# Fitting an antibody to a charged surface of helices and loops

A surface rich in glutamate and lysine is awkward to bind. Its charged groups are comfortable in water, so a binder must repay the cost of burying them while making use of exposed backbone and scattered hydrophobic side chains. Here an antibody Fv faces such a site on a polymerase beta nucleotidyltransferase domain-containing protein from Bacillota.

Target sequence: MLNIEKIQKEVAPIAQKYGIPRVYLFGSYARGEEKTDSDIDLKVDIQGTKIGLFELSGLRLDLKNRLGVSVDVVTEGGLYENVKNEISKDQVLIYEHKK

Starting antibody: VH: QVQLVESGGGVVKPGGSLRVSCVVSGFTFTLYRMHWVRQAPGKGLEWVSSINANGIYTNYAESVKGRFTISRDNAKNSLYLQMNSLRAEDTAVYYCARSVHGSFSDDDEIPWGQGTLVTVSS VL: QAVVTQPPSVSGAPGQRVIISCTGSGSNMGAKDYVHWYQQLPGTAPKLLIYGNNQRPSGVPDRFSGSKSGTSASLAITGLQAEDEADYYCQSRNDKDQWVFGGGTKLTVL

Predicted structure:
Amino acid sequence: MLNIEKIQKEVAPIAQKYGIPRVYLFGSYARGEEKTDSDIDLKVDIQGTKIGLFELSGLRLDLKNRLGVSVDVVTEGGLYENVKNEISKDQVLIYEHKK
Amino acid sequence: QVQLVESGGGVVKPGGSLRVSCVVSGFTFTLYRMHWVRQAPGKGLEWVSSINANGIYTNYAESVKGRFTISRDNAKNSLYLQMNSLRAEDTAVYYCARSVHGSFSDDDEIPWGQGTLVTVSS
Amino acid sequence: QAVVTQPPSVSGAPGQRVIISCTGSGSNMGAKDYVHWYQQLPGTAPKLLIYGNNQRPSGVPDRFSGSKSGTSASLAITGLQAEDEADYYCQSRNDKDQWVFGGGTKLTVL
Repeated sequence: MLNIEKIQKEVAPIAQKYGIPRVYLFGSYARGEEKTDSDIDLKVDIQGTKIGLFELSGLRLDLKNRLGVSVDVVTEGGLYENVKNEISKDQVLIYEHKK
Repeated sequence: QVQLVESGGGVVKPGGSLRVSCVVSGFTFTLYRMHWVRQAPGKGLEWVSSINANGIYTNYAESVKGRFTISRDNAKNSLYLQMNSLRAEDTAVYYCARSVHGSFSDDDEIPWGQGTLVTVSS
Repeated sequence: QAVVTQPPSVSGAPGQRVIISCTGSGSNMGAKDYVHWYQQLPGTAPKLLIYGNNQRPSGVPDRFSGSKSGTSASLAITGLQAEDEADYYCQSRNDKDQWVFGGGTKLTVL
């Protein structure tokens, strides 16, 4: 069973494990418009970190194993400006590391 | 425990305006799309409007588009519906509802509020 | 707006099984859209009974079950009890991501 609070609960320990400072949910799950075949869409903020593709693949796979739903992970820095603008309209902050 | 409490209903003349409110507790309001649903006396449920978690995307039933405005205040855990140019057919109990996802935790119940009655009458 | 069709009424005797159907078009309650069910007792707010086609929220007895195949969904109630007498609504979405409700079904317990 999935909802946004469950997604938040499962994301937190995995993001902490990989040192990811900030995670946003976007897309159909963030809008409450998911269908039976929808992926969970995450945007991560990794600026100023040494996080690479290995850690991002680990996040995606660990979350898929925990949630049982395909997960797509994108980085803030890897997005074209028009895509960033569209994501910002529906994104929801679900994890932020506190310093 | 989850609570949604509607208020602000009352009697108003045709052409008048009214604002109904919903205060939310027991879940993280800022994560969820919110909805207004109404029920005319003796009739079925009718979806009215929705607003996404950050307040940017709104959606309206054709019967209310241009007359009603949905808004939210995430700092106050509050949802609003401003109703202008009211008509007799807008008479209903107005319910506040959270988005329903294909799944949620077994411990969660997603109640609706008790509703607030809006009566449009000469 | 889009119409999702339910029978206006169904009935059953105590202890029996009843099924309430919910039928949409391809643009309303599509094959991949979730269906939710609500129970409304007289004079009360709707209560979520089934979500995500077939999931029960905490506190809903297992004699209530849901299913969906294509654009058709069903609510099954077994071991029918007098307190099950209520209105039942299915709810899904149309292709504009608006909620759509069925017209409602009055369940009478004989």

All structures and effects on binding come from a prediction model and are presumably sensible guesses, but none has been measured.

HC and LC mark the antibody's heavy and light chains, each numbered sequentially. At the start, HC CDR-H1 meets target Ile4 and Glu5, CDR-H2 meets target Ser88 to Asp90, and the LC lies along the target loop from Gly32 to Asp37. Each design is compared with the parent sequence, meaning the best so far.

## CDR-H3 and CDR-H2 on either side of the site

The first design carries HC Asp106Glu, at a CDR-H3 position with no consistent target contact. Predicted binding is essentially unchanged. The glutamate finds no partner either, and although HC Phe104 now leans on target Lys6, the mutation is not kept.

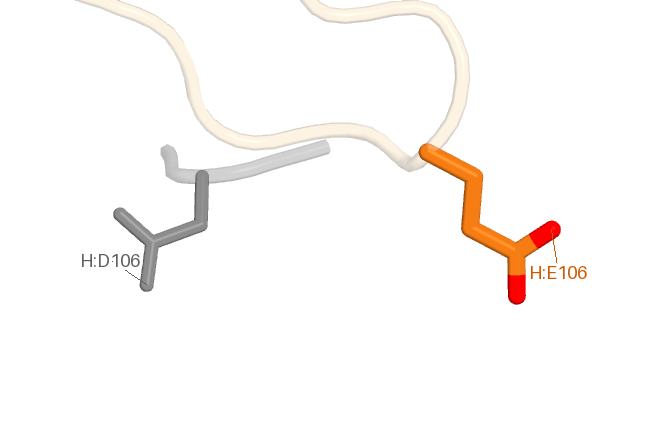
HC Asp106Glu, with the old binder overlaid on the new pose, the old side chain gray and the new one orange; target residues, blue in these close-ups, are too distant to appear here. Here and below, any dashes link polar atoms that lie close in one sampled model; the text follows the consensus of the predictions, so the two can differ.

HC Asn52Glu replaces a CDR-H2 amide that hydrogen-bonds to the backbone of target Lys89. By the model, this design is far less likely to bind. The antibody cannot be placed reliably, so the reason is conjecture: glutamate is longer, cannot donate a hydrogen bond, and may bring negative charge near target Asp90.

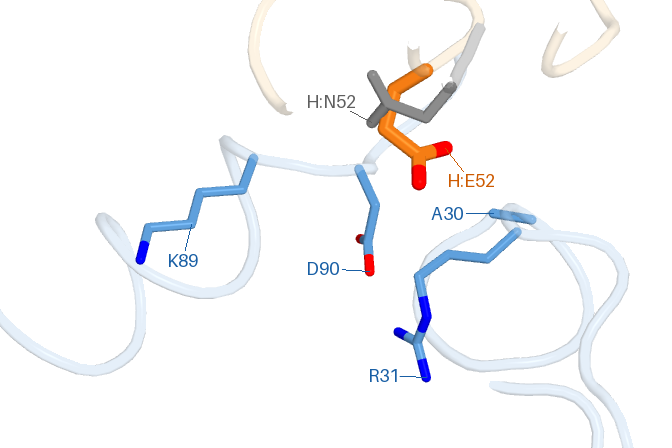
HC Asn52Glu with target Ala30, Arg31, Lys89 and Asp90.

Nearby, HC Asn54Asp alters a residue that hydrogen-bonds to the backbone of target Ser88 and Lys89. The mutation is predicted to boost binding and enters the parent sequence. Aspartate only grazes target Gln91, but the antibody shifts: HC Asn52 picks up the backbone of target Ser88, HC Ala53 settles against target Val92, and HC Leu31 reaches target Gln8. This new seating apparently outweighs the loss of the salt bridge between HC Arg33 and target Glu33, and of LC Lys32 contacts with target Lys35 and Thr36.

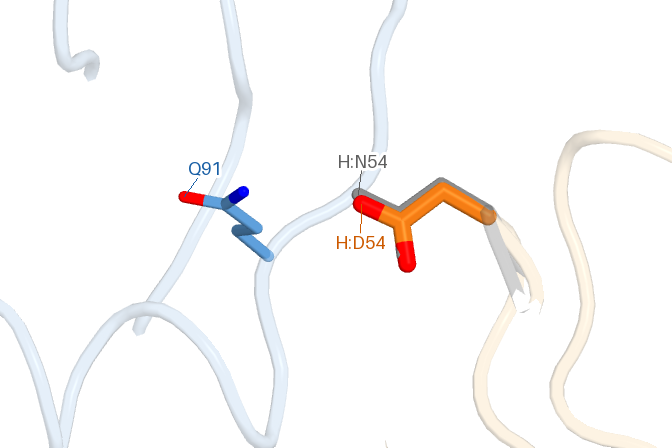
HC Asn54Asp near target Gln91, with the old binder overlaid on the new pose.

## The target's N-terminal segment

HC Phe104Gly removes a CDR-H3 ring that, in the current parent sequence, rests against target Asn3 and Ile4. The modelled interaction gets stronger, and glycine is carried forward. It only brushes target Asn3, and HC His101 loses a hydrogen bond to the backbone of target Gly32, so contacts do not explain the gain. Perhaps the loop sits more comfortably with less bulk and a freer backbone.

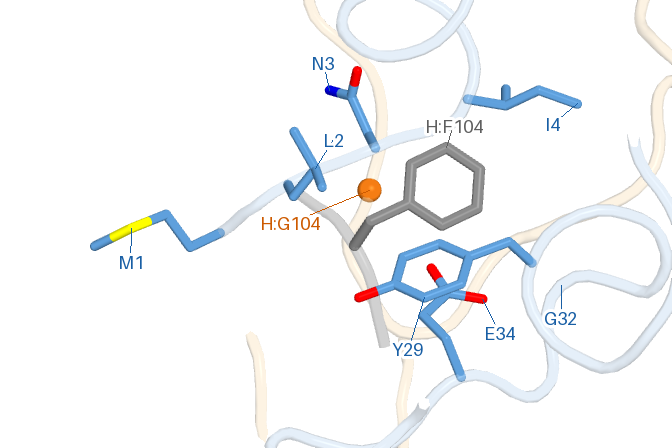
HC Phe104Gly with target Met1 to Ile4, Tyr29, Gly32 and Glu34.

In CDR-H1, HC Leu31Met changes a side chain nestled among target Ile4, Glu5, Gln8 and Val92. This is predicted to destabilize the complex. Methionine loses target Ile4 while keeping the others, and a new salt bridge from HC Asp106 to target Lys9 does not compensate. Branched leucine probably fills this patch better than a slender, flexible chain.

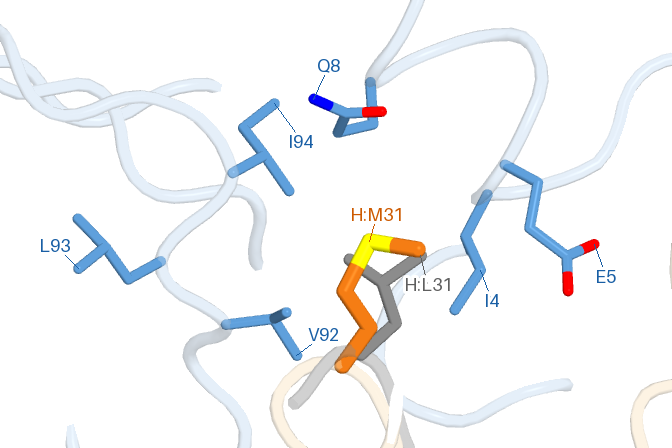
HC Leu31Met with target Ile4, Glu5, Gln8 and Val92 to Ile94.

## Around target Lys89 and Val92

HC Tyr57Arg exchanges the CDR-H2 ring lying against target Lys89 for a positive side chain. The modelled interaction becomes much weaker. Arginine forms a salt bridge with target Glu86, and the antibody moves. Some hydrogen bonds appear elsewhere, but HC Leu31 leaves target Gln8, and the bonds from HC Tyr32 to target Glu5 and from HC Arg33 to target Lys89 break. The new ion pair seems a poor trade for the ring and the arrangement it supports.

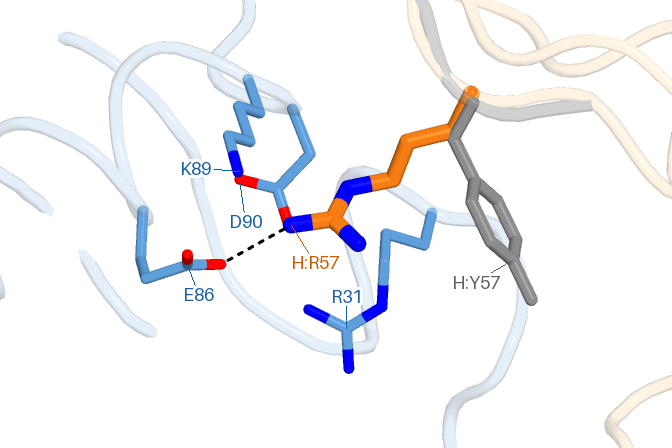
HC Tyr57Arg with target Arg31, Glu86, Lys89 and Asp90, the old binder overlaid on the new pose.

HC Thr30Asn changes a CDR-H1 residue in only glancing contact with target Val92. It is predicted to diminish binding. Asparagine makes the same faint contact, so the interface offers no clear explanation; threonine may help shape the loop.

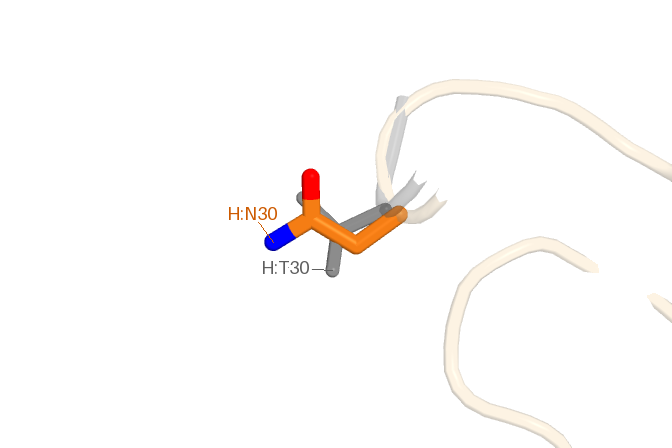
HC Thr30Asn, with no target residue near enough to draw.

HC Asp54Phe puts an aromatic ring where aspartate skims target Gln91. The model finds this antibody much less likely to bind and gives it no dependable placement. Since asparagine and aspartate both allow a defined complex, the position may need something small and polar.

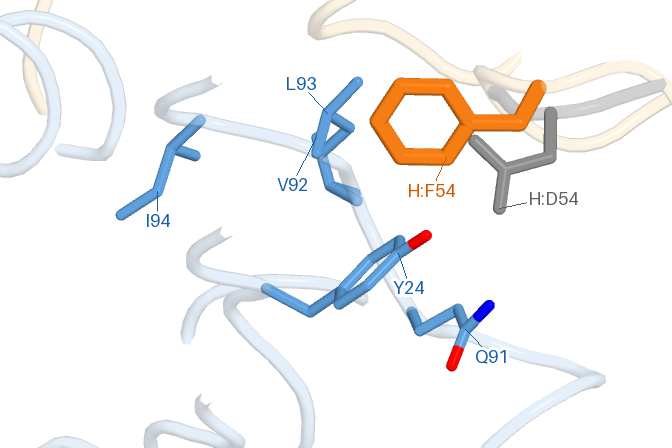
HC Asp54Phe overlaid on the earlier design's pose, with target Tyr24 and Gln91 to Ile94.

HC Arg33Ser shortens a CDR-H1 side chain that hydrogen-bonds to the backbone of target Lys89. The complex is predicted to be greatly destabilized. Serine makes no lasting contact, and hydrogen bonds also vanish between HC Ser103 and target Leu2 and Glu34, and between LC Lys32 and target Lys35. Arginine's long reach plausibly steadies the wider interface.

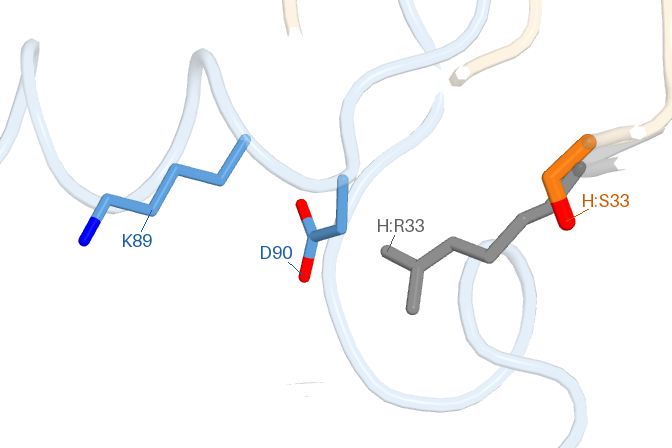
HC Arg33Ser with target Lys89 and Asp90.

## The target's Gly32 loop and neighbouring helix

HC Gly102Val adds a side chain to a CDR-H3 residue whose backbone hydrogen-bonds to that of target Gly32. The mutation is predicted to stabilize the complex and joins the parent sequence. Valine preserves the bond and lies against target Glu33 and Glu34, while HC Ser103 gives up contacts with the latter. Even glutamates offer nonpolar methylene groups, and covering these may account for the gain.

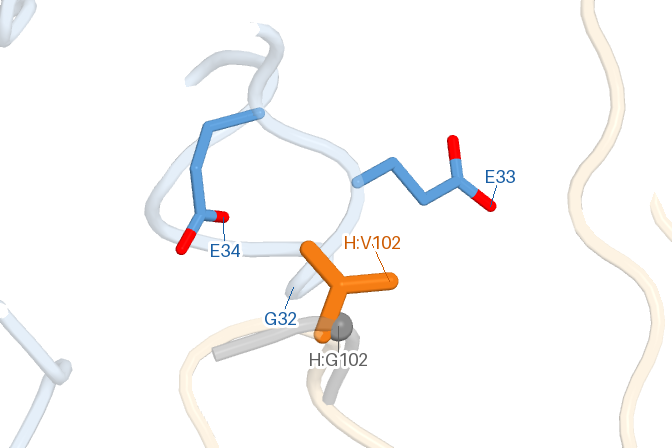
HC Gly102Val with target Gly32, Glu33 and Glu34.

HC Tyr32His shrinks a CDR-H1 ring that covers target Ile4 and Glu5 and hydrogen-bonds to the latter. The modelled interaction weakens. Histidine keeps the hydrogen bond but not the close fit, and the backbone of HC Asp106 loses its own bond to target Glu5. This suggests that tyrosine's broad surface matters alongside its hydroxyl.

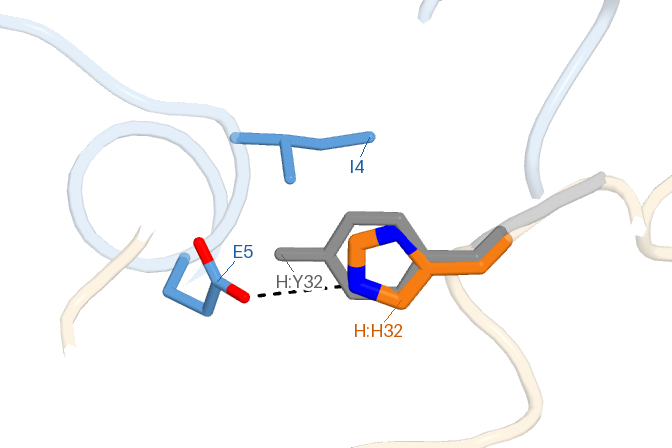
HC Tyr32His with target Ile4 and Glu5.

HC Val100Gly strips the side chain from a CDR-H3 residue that scarcely reaches target Arg31 and Gly32. Predicted binding is sharply diminished. Those marginal contacts persist, but HC Tyr32 no longer presses on target Glu5, HC Val102 leaves target Glu34, and HC Asn52 loses its bond to target Lys89. Such scattered losses suggest that valine braces the binding loops from within.

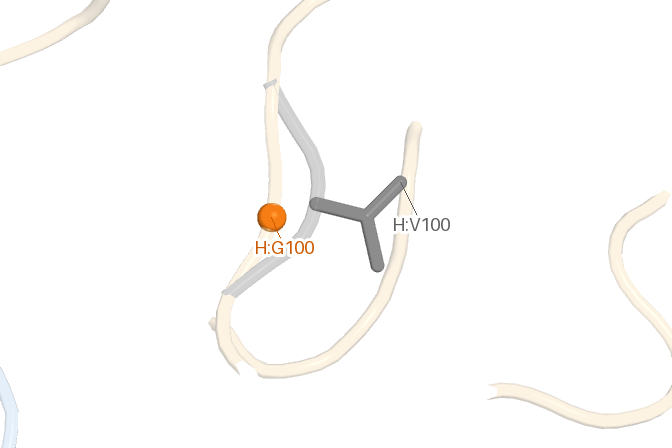
HC Val100Gly, with no target residue within drawing range.

HC Tyr32Pro again replaces the ring over target Ile4 and Glu5. This design is far less likely to bind, according to the model. Proline only grazes target Ala30 and Val92, and HC Asp106 disengages from target Glu5. Unlike histidine, proline sacrifices the hydrogen bond as well as the ring contact, and it may also distort the loop.

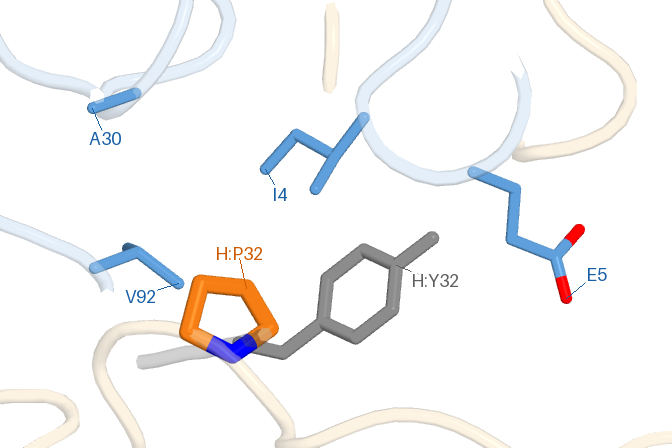
HC Tyr32Pro with target Ile4, Glu5, Ala30 and Val92.

## The flanks near target Met1 and Lys89

HC Ser105Ile places a hydrophobic group where serine lightly touches target Asn3 and Glu5. The modelled interaction holds about level, and serine stays. Isoleucine finds no regular partner, while HC Asp106 loses hydrogen bonds to target Asn3 and Glu5. That aspartate also escapes the glutamate's like charge, so the effects may cancel.

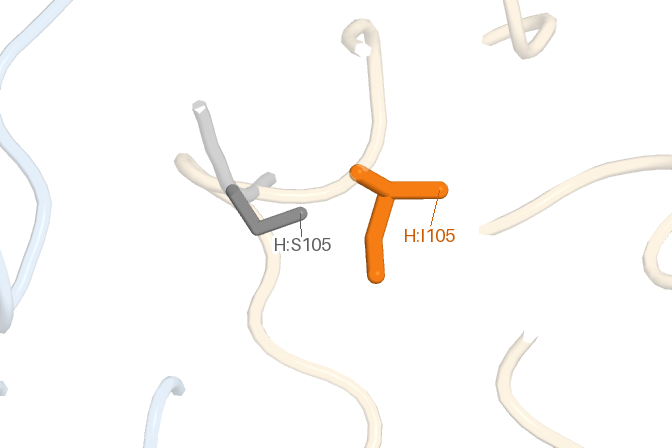
HC Ser105Ile, with the old binder overlaid on the new pose and no target residue close enough to show.

HC Tyr57Thr substitutes a short side chain for the ring against target Lys89. It is predicted to destabilize the complex severely. Threonine hardly reaches target Ser88 and Lys89, and losses elsewhere include the bond from HC Asn52 to target Lys89. Together with the arginine result, this points to a need for a broad ring along the lysine's hydrocarbon chain.

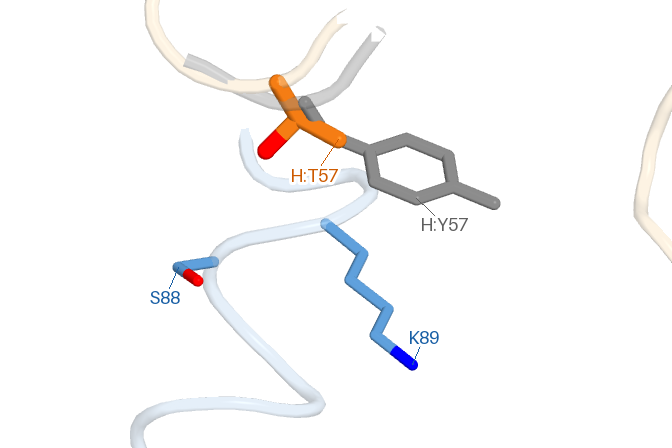
HC Tyr57Thr with target Ser88 and Lys89.

HC Ser105Asp introduces charge at the serine bordering target Asn3 and Glu5. Predicted binding changes little, so the parent sequence stands. Aspartate rests against target Met1, while HC Asp106 loses both favorable and repulsive contacts with target Glu5. Position 105 appears tolerant of quite different chemistries.

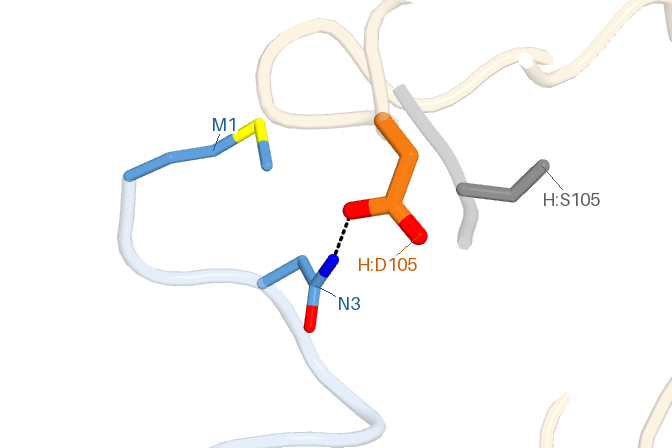
HC Ser105Asp with target Met1 and Asn3, the old binder overlaid on the new pose.

LC Gln55Thr shortens a CDR-L2 residue just within reach of target Met1. By the model, the design is about as likely to bind as before, and it is not adopted. Threonine has no persistent contact, suggesting that the original touch contributes little.

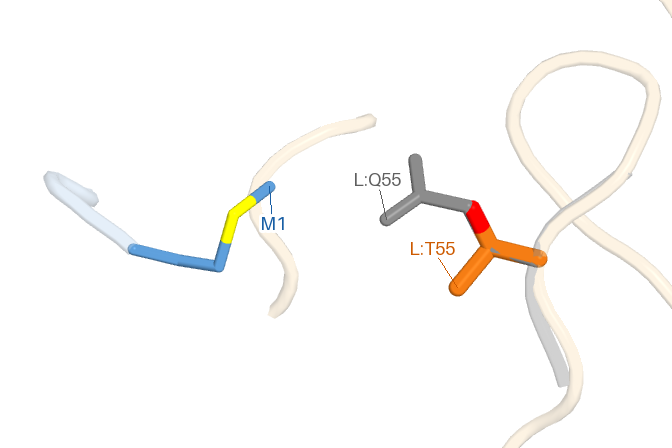
LC Gln55Thr with target Met1.

## The whole interface

The best design combines HC Asn54Asp, Phe104Gly and Gly102Val, and its modelled interaction is far stronger than the starting antibody's. In its confidently predicted interface, HC Asp54 hydrogen-bonds to target Gln91.

Final antibody: VH: QVQLVESGGGVVKPGGSLRVSCVVSGFTFTLYRMHWVRQAPGKGLEWVSSINADGIYTNYAESVKGRFTISRDNAKNSLYLQMNSLRAEDTAVYYCARSVHVSGSDDDEIPWGQGTLVTVSS VL: QAVVTQPPSVSGAPGQRVIISCTGSGSNMGAKDYVHWYQQLPGTAPKLLIYGNNQRPSGVPDRFSGSKSGTSASLAITGLQAEDEADYYCQSRNDKDQWVFGGGTKLTVL

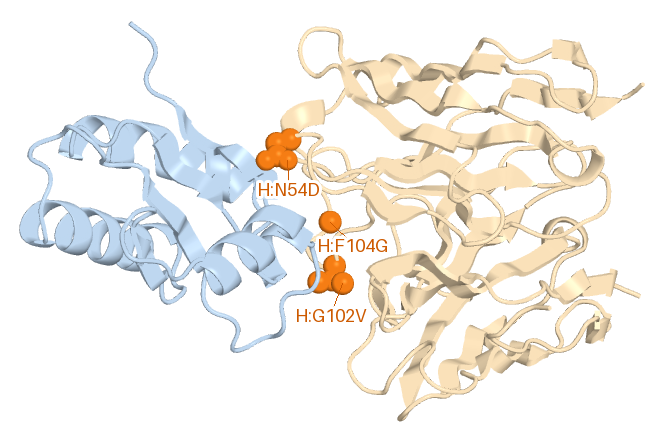
The final complex, with the target pale blue, the binder pale orange and side chains that differ from the start as orange spheres.

The predictions favor close-fitting nonpolar surfaces even on this charged target: branched HC Leu31 and aromatic HC Tyr32 over target Ile4 and Glu5, the HC Tyr57 ring along target Lys89, and compact HC Val102 against target Glu33 and Glu34. They also favor hydrogen-bond donors, HC Arg33 and Asn52, facing the backbone around target Lys89, with a small acidic residue at HC 54. LC Tyr34 and Arg93 hold the loop around target Glu33, though no mutation tests them.

Within CDR-H3, the model prefers glycine to phenylalanine at HC 104 and tolerates variety at HC 105. It disfavors replacing either HC tyrosine, putting glutamate at HC 52 or a bulky ring at HC 54, and treating HC Thr30 or Val100 as expendable because they make so little contact.